Client: The target is Tlp, a small, acid-soluble spore protein from Bacillaceae, and the site runs along its helices.

Target sequence: MTHRSNPDNRSDNVGKLQEKVTNTIENIEASHDSLKFATEEEKRNIEDKNKRRNQSINAMREEIKDEARNQNY

Starting minibinder, 90 residues: SEDREILEKMLEELNDLLEFLENTRQEAEGIIEFIERQIRILEKIGGEEAKEIIEEAKEELKKKEEIESKTSKKILIVLKLIEEVEKEMQ

Folding the sequences together gives this model.
């Protein structure tokens, strides 16, 4: 068989390209799901850490705002 | 043609994946900006406690920058495949 298609030789090229596309999509999707979960978990972790220290940080922020008001900062 | 319909479906799937990857990259970029903002606030506060939080935030920043970078590389792979499919449609 010396043709690229019978009756259309482009079907063999399209088939090979379809296999490449399918394999690439599957590889990307398999690795990508774990990145999505990590993203949300890490944002929550940062927020949780900030909440634990918020009392001290909020008190310091209020002092800075009070100083800026007095010094026109 | 049947080939053209198959190619158009592949292009649709690749464009869907591209949109998904770009949304993920944008989420990582948003978290990077959030962490950078927290670091700027802590730098204004100062002190040893703020320094410790800044160092932890810098480690998380590095991890998110890696996720953004890896996602950007996947976007380039998908864009190249889209070009290959479009070439075959010509």
């Amino acid at each position: 068989m010396t043709h690229r298609s019978n009756p259309d030789n482009r079907s063999d090229n399209v088939g090979k390209l379809q296999e490449k596309v399918t394999n690439t999509i599957e590889n990307i999707e398999a690795s990508h799901d774990s990145l999505k979960f990590a993203t949300e978990e890490e944002k929550r972790n940062i927020e949780d850490k900030n909440k634990r220290r918020n009392q001290s940080i909020n008190a310091m922020r209020e002092e800075i705002k009070d100083e800026a008001r007095n010094q026109n900062y | 043609s049947e080939d053209r319909e198959i190619l158009e479906k592949m292009l649709e799937e690749l464009n869907d994946l591209l949109e998904f990857l770009e949304n993920t990259r944008q989420e990582a970029e948003g978290i990077i900006e959030f962490i950078e903002r927290q670091i700027r606030i802590l730098e204004k506060i100062g002190g040893e406690e703020a320094k410790e939080i800044i160092e932890e935030a810098k480690e998380e920043l590095k991890k998110k920058e890696e996720i953004e970078s890896k996602t950007s590389k996947k976007i380039l792979i998908v864009l190249k495949l889209i070009e290959e499919v479009e070439k075959e449609m010509q």

Consultant: Every structure and change in binding here is computed, not measured. Replacements are in the binder, and each round is compared with the parent sequence, the best design so far.

Client: Take p.Glu52Phe and p.Lys74Asp, in helix 2. Glu52 has no lasting target contact; Lys74 touches target Ile28 and hydrogen-bonds to Ser31.

Consultant: The pair is predicted to bind better and becomes the parent sequence. Asp74 keeps target Ile28 and hydrogen-bonds to His32, while binder Gln38 gains hydrogen bonds to target Arg53 and the Asn50 backbone. Phe52 finds no steady partner, so the aspartate pairing with histidine may be responsible, though neither replacement is isolated.

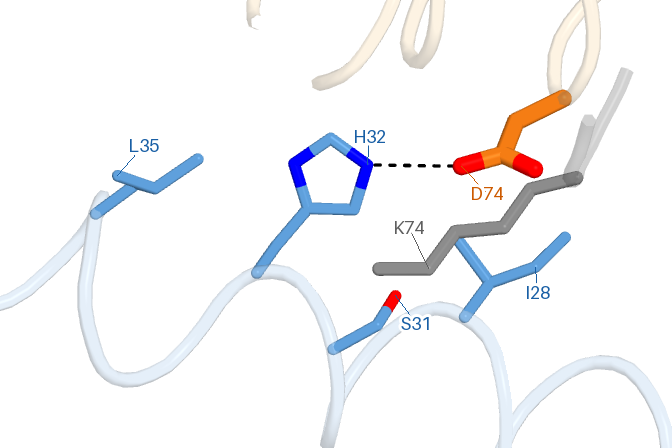
Binder p.Lys74Asp, old side chain gray and new orange, with target Ile28, Ser31 and His32 in blue. Only one of the repeated predictions is pictured each time, with dashes for its possible hydrogen bonds; the text goes by what most predictions agree on, which may be fewer bonds.

Client: What about p.Asp3Ile and p.Ala57Gln? Asp3, in helix 1, touches target Val14; Ala57, in helix 2, touches target Arg53.

Consultant: Computed binding is about level, so the parent sequence stays. Both new side chains only graze the target, so the added hydrophobic surface at position 3 probably goes unused.

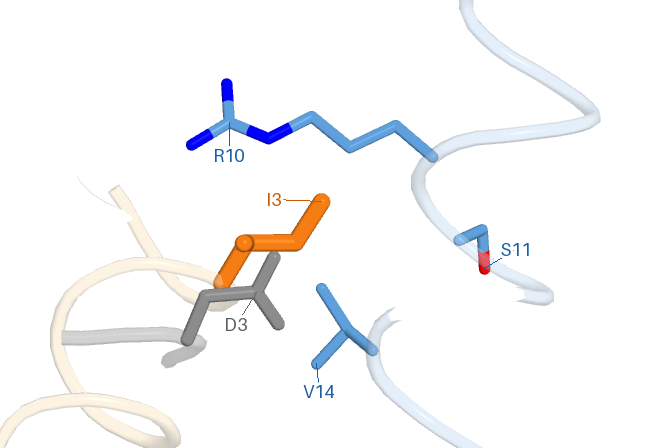
Binder p.Asp3Ile with target Arg10, Ser11 and Val14.

Client: And p.Ile35Val with p.Glu84Asp? Ile35, in helix 1, skims target Asn50 and Arg53; Glu84, in helix 2, forms a salt bridge with target Lys20.

Consultant: The prediction hardly moves, and neither is kept. Val35 remains peripheral, and the shorter Asp84 loses the bridge. A new one between binder Glu27 and target Lys43 may compensate.

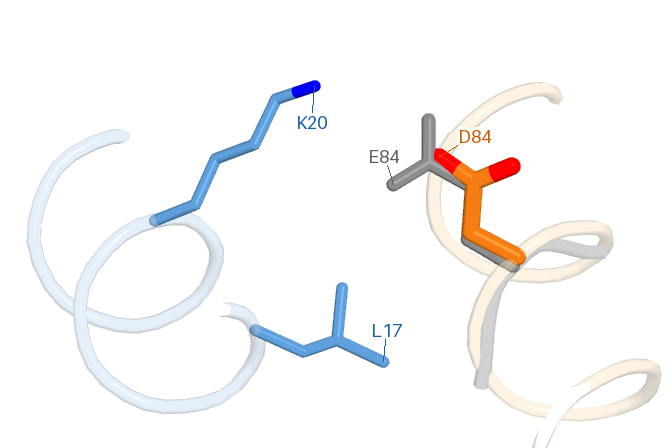
Binder p.Glu84Asp with target Leu17 and Lys20.

Client: Helix 1 takes p.Leu14Phe and p.Leu42Phe. Leu14 rests against target Val21 and Ile25, Leu42 against target Ile57 and Met60.

Consultant: This is a poorer predicted binder. Phe14 keeps its partners, but Phe42 loses target Met60, and binder Gln38 loses its hydrogen bonds. The bulky rings may shift how the helices meet.

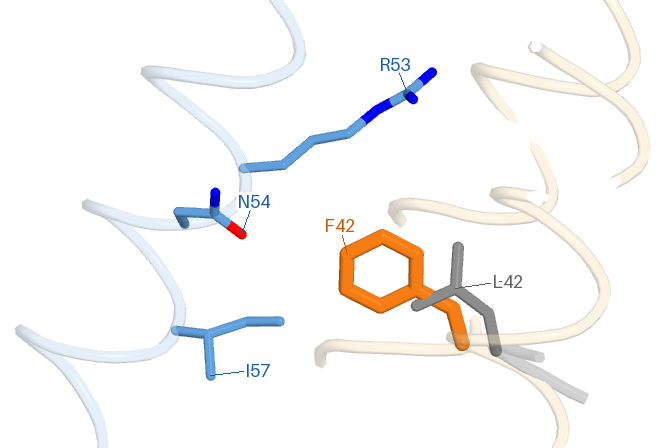
Binder p.Leu42Phe with target Arg53, Asn54 and Ile57, the old binder overlaid on the new pose.

Client: Consider p.Glu60Leu and p.Lys70Glu, in helix 2. Glu60 just reaches target Lys49 and Arg53; Lys70 hydrogen-bonds to target Ser31.

Consultant: Computed binding goes down. Leu60 meets target Glu42 and Ile46, but Glu70 has no steady partner, and binder Gln38 again loses its hydrogen bonds. The new packing apparently cannot repay the polar losses.

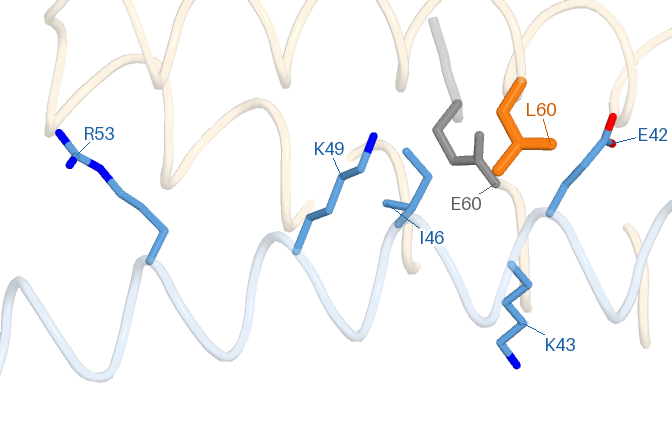
Binder p.Glu60Leu with target Glu42, Ile46, Lys49 and Arg53.

Client: How about p.Leu42Glu with p.Leu81Phe? Leu42 touches target Ile57 and Met60; Leu81, in helix 2, touches target Lys20, Val21 and Thr24.

Consultant: It is roughly a tie in the prediction, and the parent sequence stands. Glu42 gives up its hydrophobic partners, while Phe81 adds target Leu17. Loss and gain may cancel.

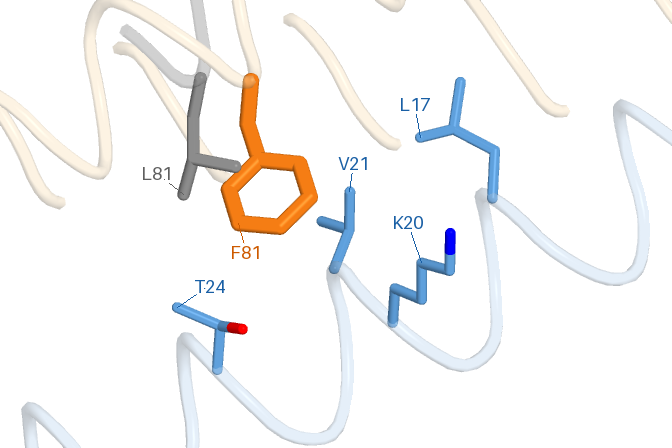
Binder p.Leu81Phe with target Leu17, Lys20, Val21 and Thr24.

Client: And p.Ile67Val with p.Leu81Lys? Ile67, in helix 2, leans on target Leu35; Leu81 covers target Lys20, Val21 and Thr24.

Consultant: They are predicted to destabilize the complex. Val67 scarcely reaches target Leu35, and Lys81 retains only target Thr24. Lost hydrophobic packing is a likely cause, perhaps alongside repulsion from target Lys20.

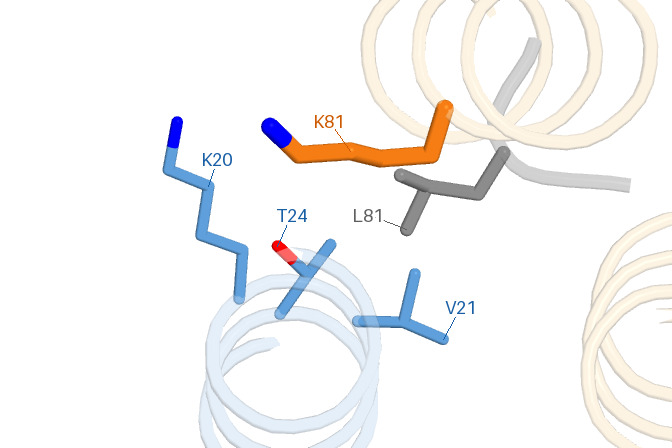
Binder p.Leu81Lys with target Lys20, Val21 and Thr24.

Client: What of p.Leu81Val, on that same patch, with p.Gln90Glu? Gln90 ends the binder and has no regular target partner.

Consultant: Predicted binding is essentially unchanged, so neither carries forward. Val81 touches only target Val21, and Glu90 stays free. Position 81 seems to tolerate hydrophobic side chains of different sizes.

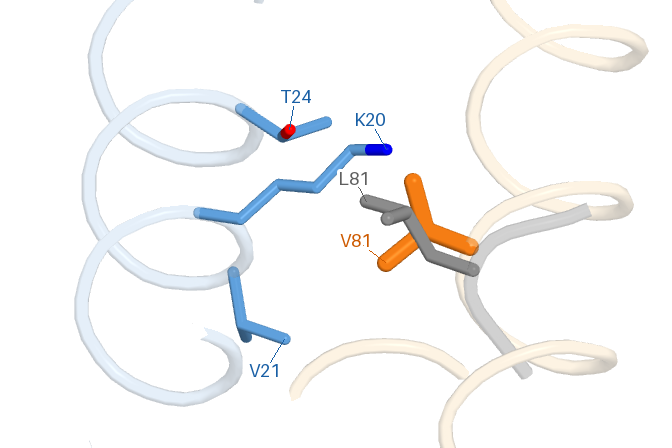
Binder p.Leu81Val with target Lys20, Val21 and Thr24.

Client: Take p.Glu60Asp and p.Lys70Ile. Glu60 grazes target Lys49 and Arg53; Lys70 touches and hydrogen-bonds to target Ser31.

Consultant: This comes out ahead in the prediction and becomes the parent sequence. Asp60 touches target Ile46 and forms salt bridges with Lys49 and Arg53, despite the target's nearby Glu42. Ile70 only brushes target His32. The shorter acid may suit this basic patch, though new salt bridges elsewhere could contribute.

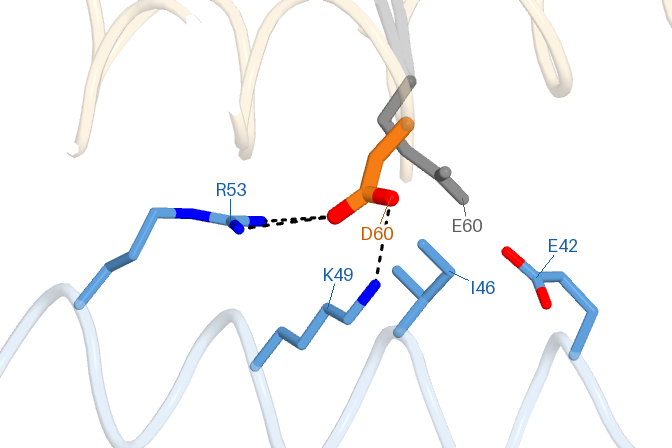
Binder p.Glu60Asp with target Glu42, Ile46, Lys49 and Arg53.

Client: Helix 1 takes p.Glu27Tyr and p.Ile41Glu. Glu27 forms a salt bridge with target Lys43; Ile41 touches target Ile57 and Arg61.

Consultant: Computed binding goes up sharply, and both join the parent sequence. Tyr27 lies against target Phe37, Lys43 and Ile46, and binder Thr24, Ala28 and Ile31 also gather around that loop phenylalanine. Glu41 keeps target Ile57 and forms a salt bridge with Arg61. Burying the ring and pairing the charges plausibly both help.

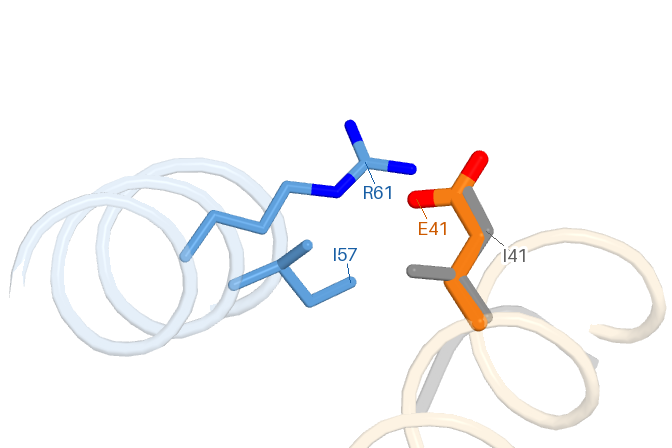
Binder p.Ile41Glu with target Ile57 and Arg61.

Client: What about p.Met10Gln with p.Glu56Tyr? Met10, in helix 1, sits among target Leu17, Gln18 and Val21; Glu56, in helix 2, pairs with target Arg53.

Consultant: That is a far poorer predicted binder. No reliable bound arrangement emerges, so new contacts are unknown. A polar amide on a hydrophobic patch could be costly, as could removing the salt bridge.

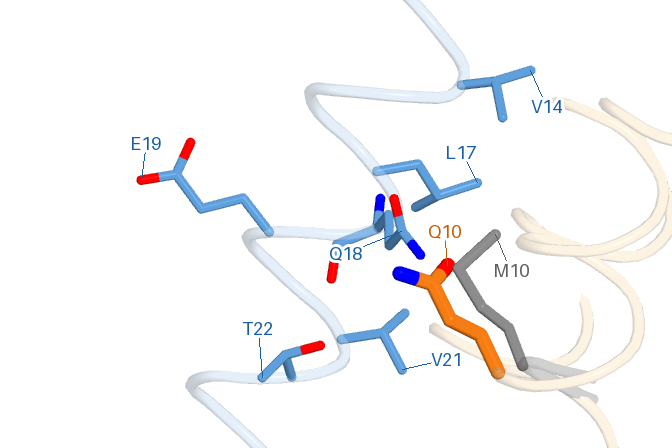
Binder p.Met10Gln overlaid on the earlier design's pose, with target Leu17, Gln18 and Val21.

Client: And p.Leu17Tyr with p.Ala57Glu? Binder Leu17, in helix 1, touches target Ile25 and Ile28; Ala57 touches target Arg53.

Consultant: They come out far behind in the prediction. Tyr17 keeps both partners and Glu57 gains a salt bridge to target Arg53, but binder Leu14, Phe20 and Leu21 each lose packing. The larger ring may push these neighbours away from the target.

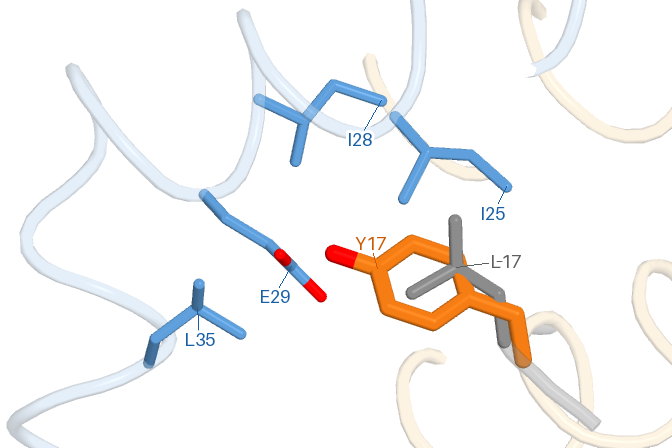
Binder p.Leu17Tyr with target Ile25, Ile28, Glu29 and Leu35.

Client: Consider p.Met10Leu and p.Leu17Phe. Met10 contacts target Leu17, Gln18 and Val21; the binder's own Leu17 contacts target Ile25 and Ile28.

Consultant: The variant is predicted to bind worse. Leu10 loses target Leu17. Phe17 adds target Glu29, but the same neighbours lose packing as with tyrosine, again suggesting that a ring is too bulky here.

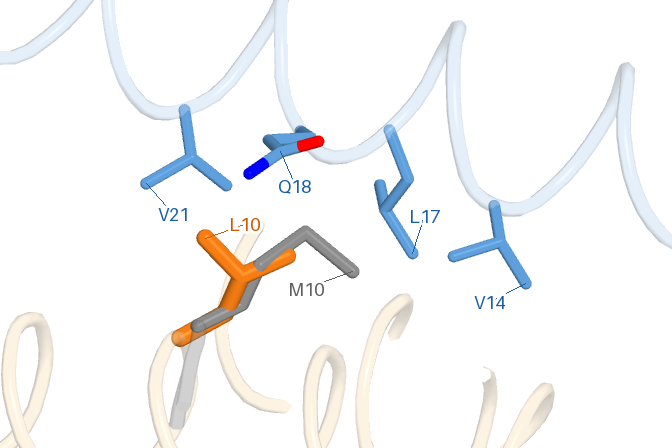
Binder p.Met10Leu with target Val14, Leu17, Gln18 and Val21.

Client: How do p.Leu21Ile and p.Glu88Asp fare? Leu21, in helix 1, touches target Ile28 and His32; Glu88, in helix 2, touches target Leu17.

Consultant: Computed binding goes down. Ile21 keeps its partners, while Asp88 trades target Leu17 for a hydrogen bond to Asn13. Binder Tyr27 and Ala28 lose target Phe37, which may matter, though it is unclear which replacement causes that.

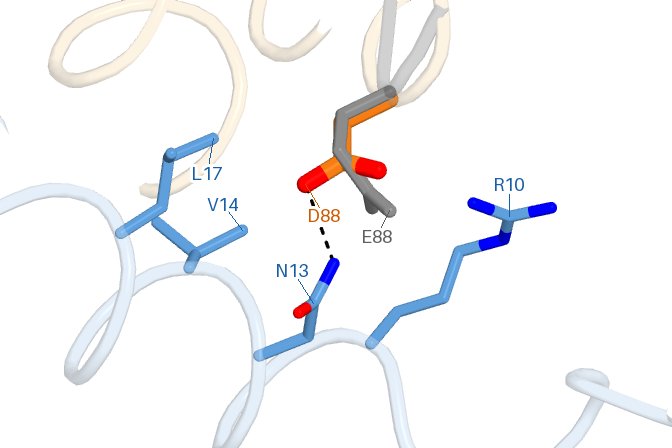
Binder p.Glu88Asp with target Asn13 and Leu17.

Client: Helix 1 takes p.Ile6Ser and p.Phe34Ala. Ile6 meets target Val14 and Gln18; Phe34 meets target Asn50 and Asn54.

Consultant: The prediction is about even, leaving the parent sequence in place. Both smaller residues nearly lose touch with the target. Their packing may be dispensable, or offset by a new hydrogen bond from binder Gln38 to target Asn50.

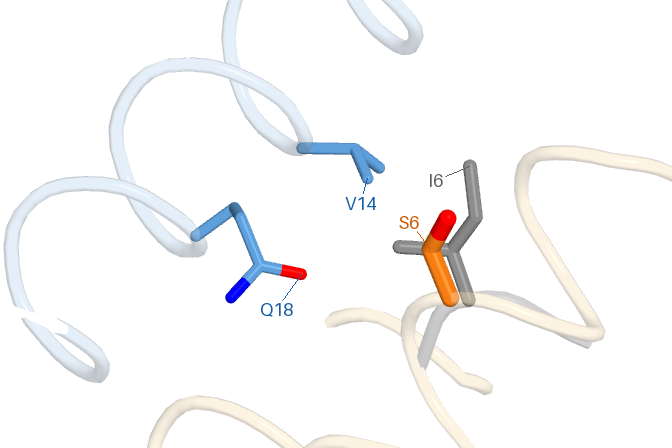
Binder p.Ile6Ser with target Val14 and Gln18.

Client: And p.Met10Ile with p.Ile31Ser, also in helix 1? Met10 touches target Leu17, Gln18 and Val21; Ile31 touches target Phe37 and Ile46.

Consultant: This round is predicted to destabilize the complex. Ile10 keeps the same partners, but Ser31 holds none, and binder Phe20 and Leu21 lose packing. Serine is probably too small and polar there, although isoleucine's branching may also contribute.

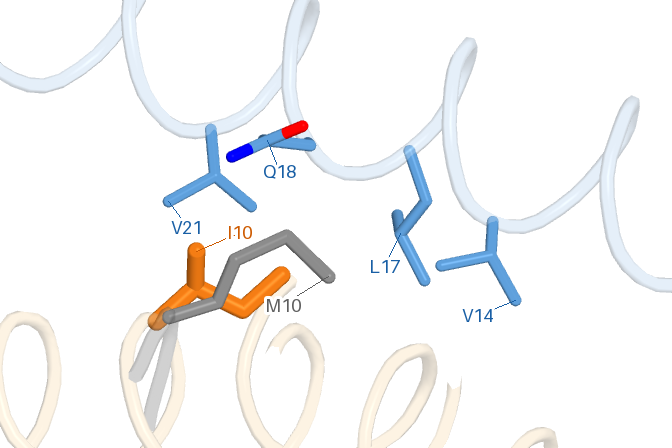
Binder p.Met10Ile with target Val14, Leu17, Gln18 and Val21.

Client: What about p.Ile45Thr and p.Val85Tyr? Ile45, in helix 1, nestles against target Ile57, Met60 and Ile64; Val85, in helix 2, touches target Leu17.

Consultant: They are predicted to bind far worse, and the binder cannot be placed reliably. Threonine may cover the hydrophobic cluster poorly, or tyrosine may crowd its site.

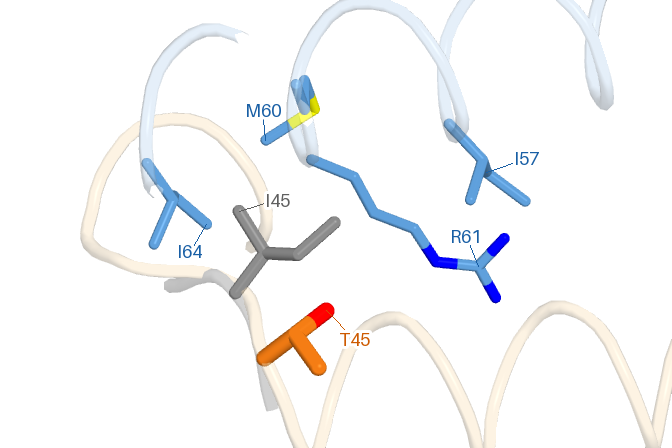
Binder p.Ile45Thr with target Ile57, Met60, Arg61 and Ile64.

Client: Which design is best overall?

Consultant: The one carrying p.Glu27Tyr, p.Ile41Glu, p.Glu52Phe, p.Glu60Asp, p.Lys70Ile and p.Lys74Asp. It is a far better predicted binder than the start, with a confidently modelled interface.

Its sequence: SEDREILEKMLEELNDLLEFLENTRQYAEGIIEFIERQIRELEKIGGEEAKFIIEEAKEDLKKKEEIESITSKDILIVLKLIEEVEKEMQ

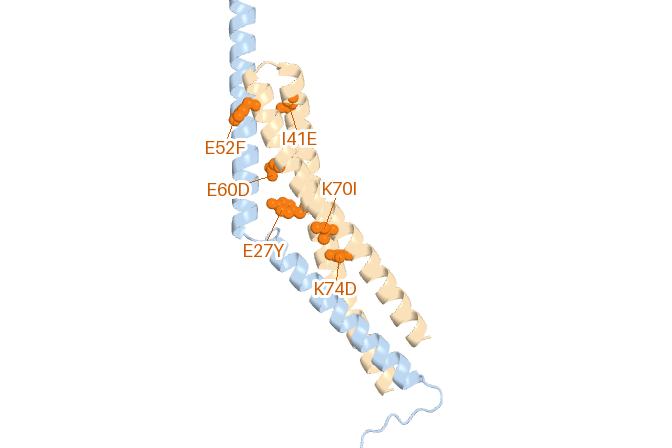
The final complex, target pale blue and binder pale orange, with side chains that differ from the start as orange spheres.

Client: So what does this target want?

Consultant: The predictions favor a long hydrophobic face, though paired replacements make each position's role an inference. Binder Met10, Leu14, Leu17 and Leu21 follow target Leu17, Val21, Ile25 and Ile28. Binder Tyr27, Ile31 and Ile67 surround target Phe37, and binder Ile45 covers target Ile57, Met60 and Ile64.

They also favor matched polar partners: binder Glu41 with target Arg61, binder Asp60 and Gln38 with target Arg53, and binder Asp74 with target His32. Binder positions 3, 6, 34 and 35 look tolerant, as does 81 while it stays hydrophobic.

In the binder, the predictions argue against rings at 17, replacing Met10, small polar residues at 31 or 45, and lysine at 81.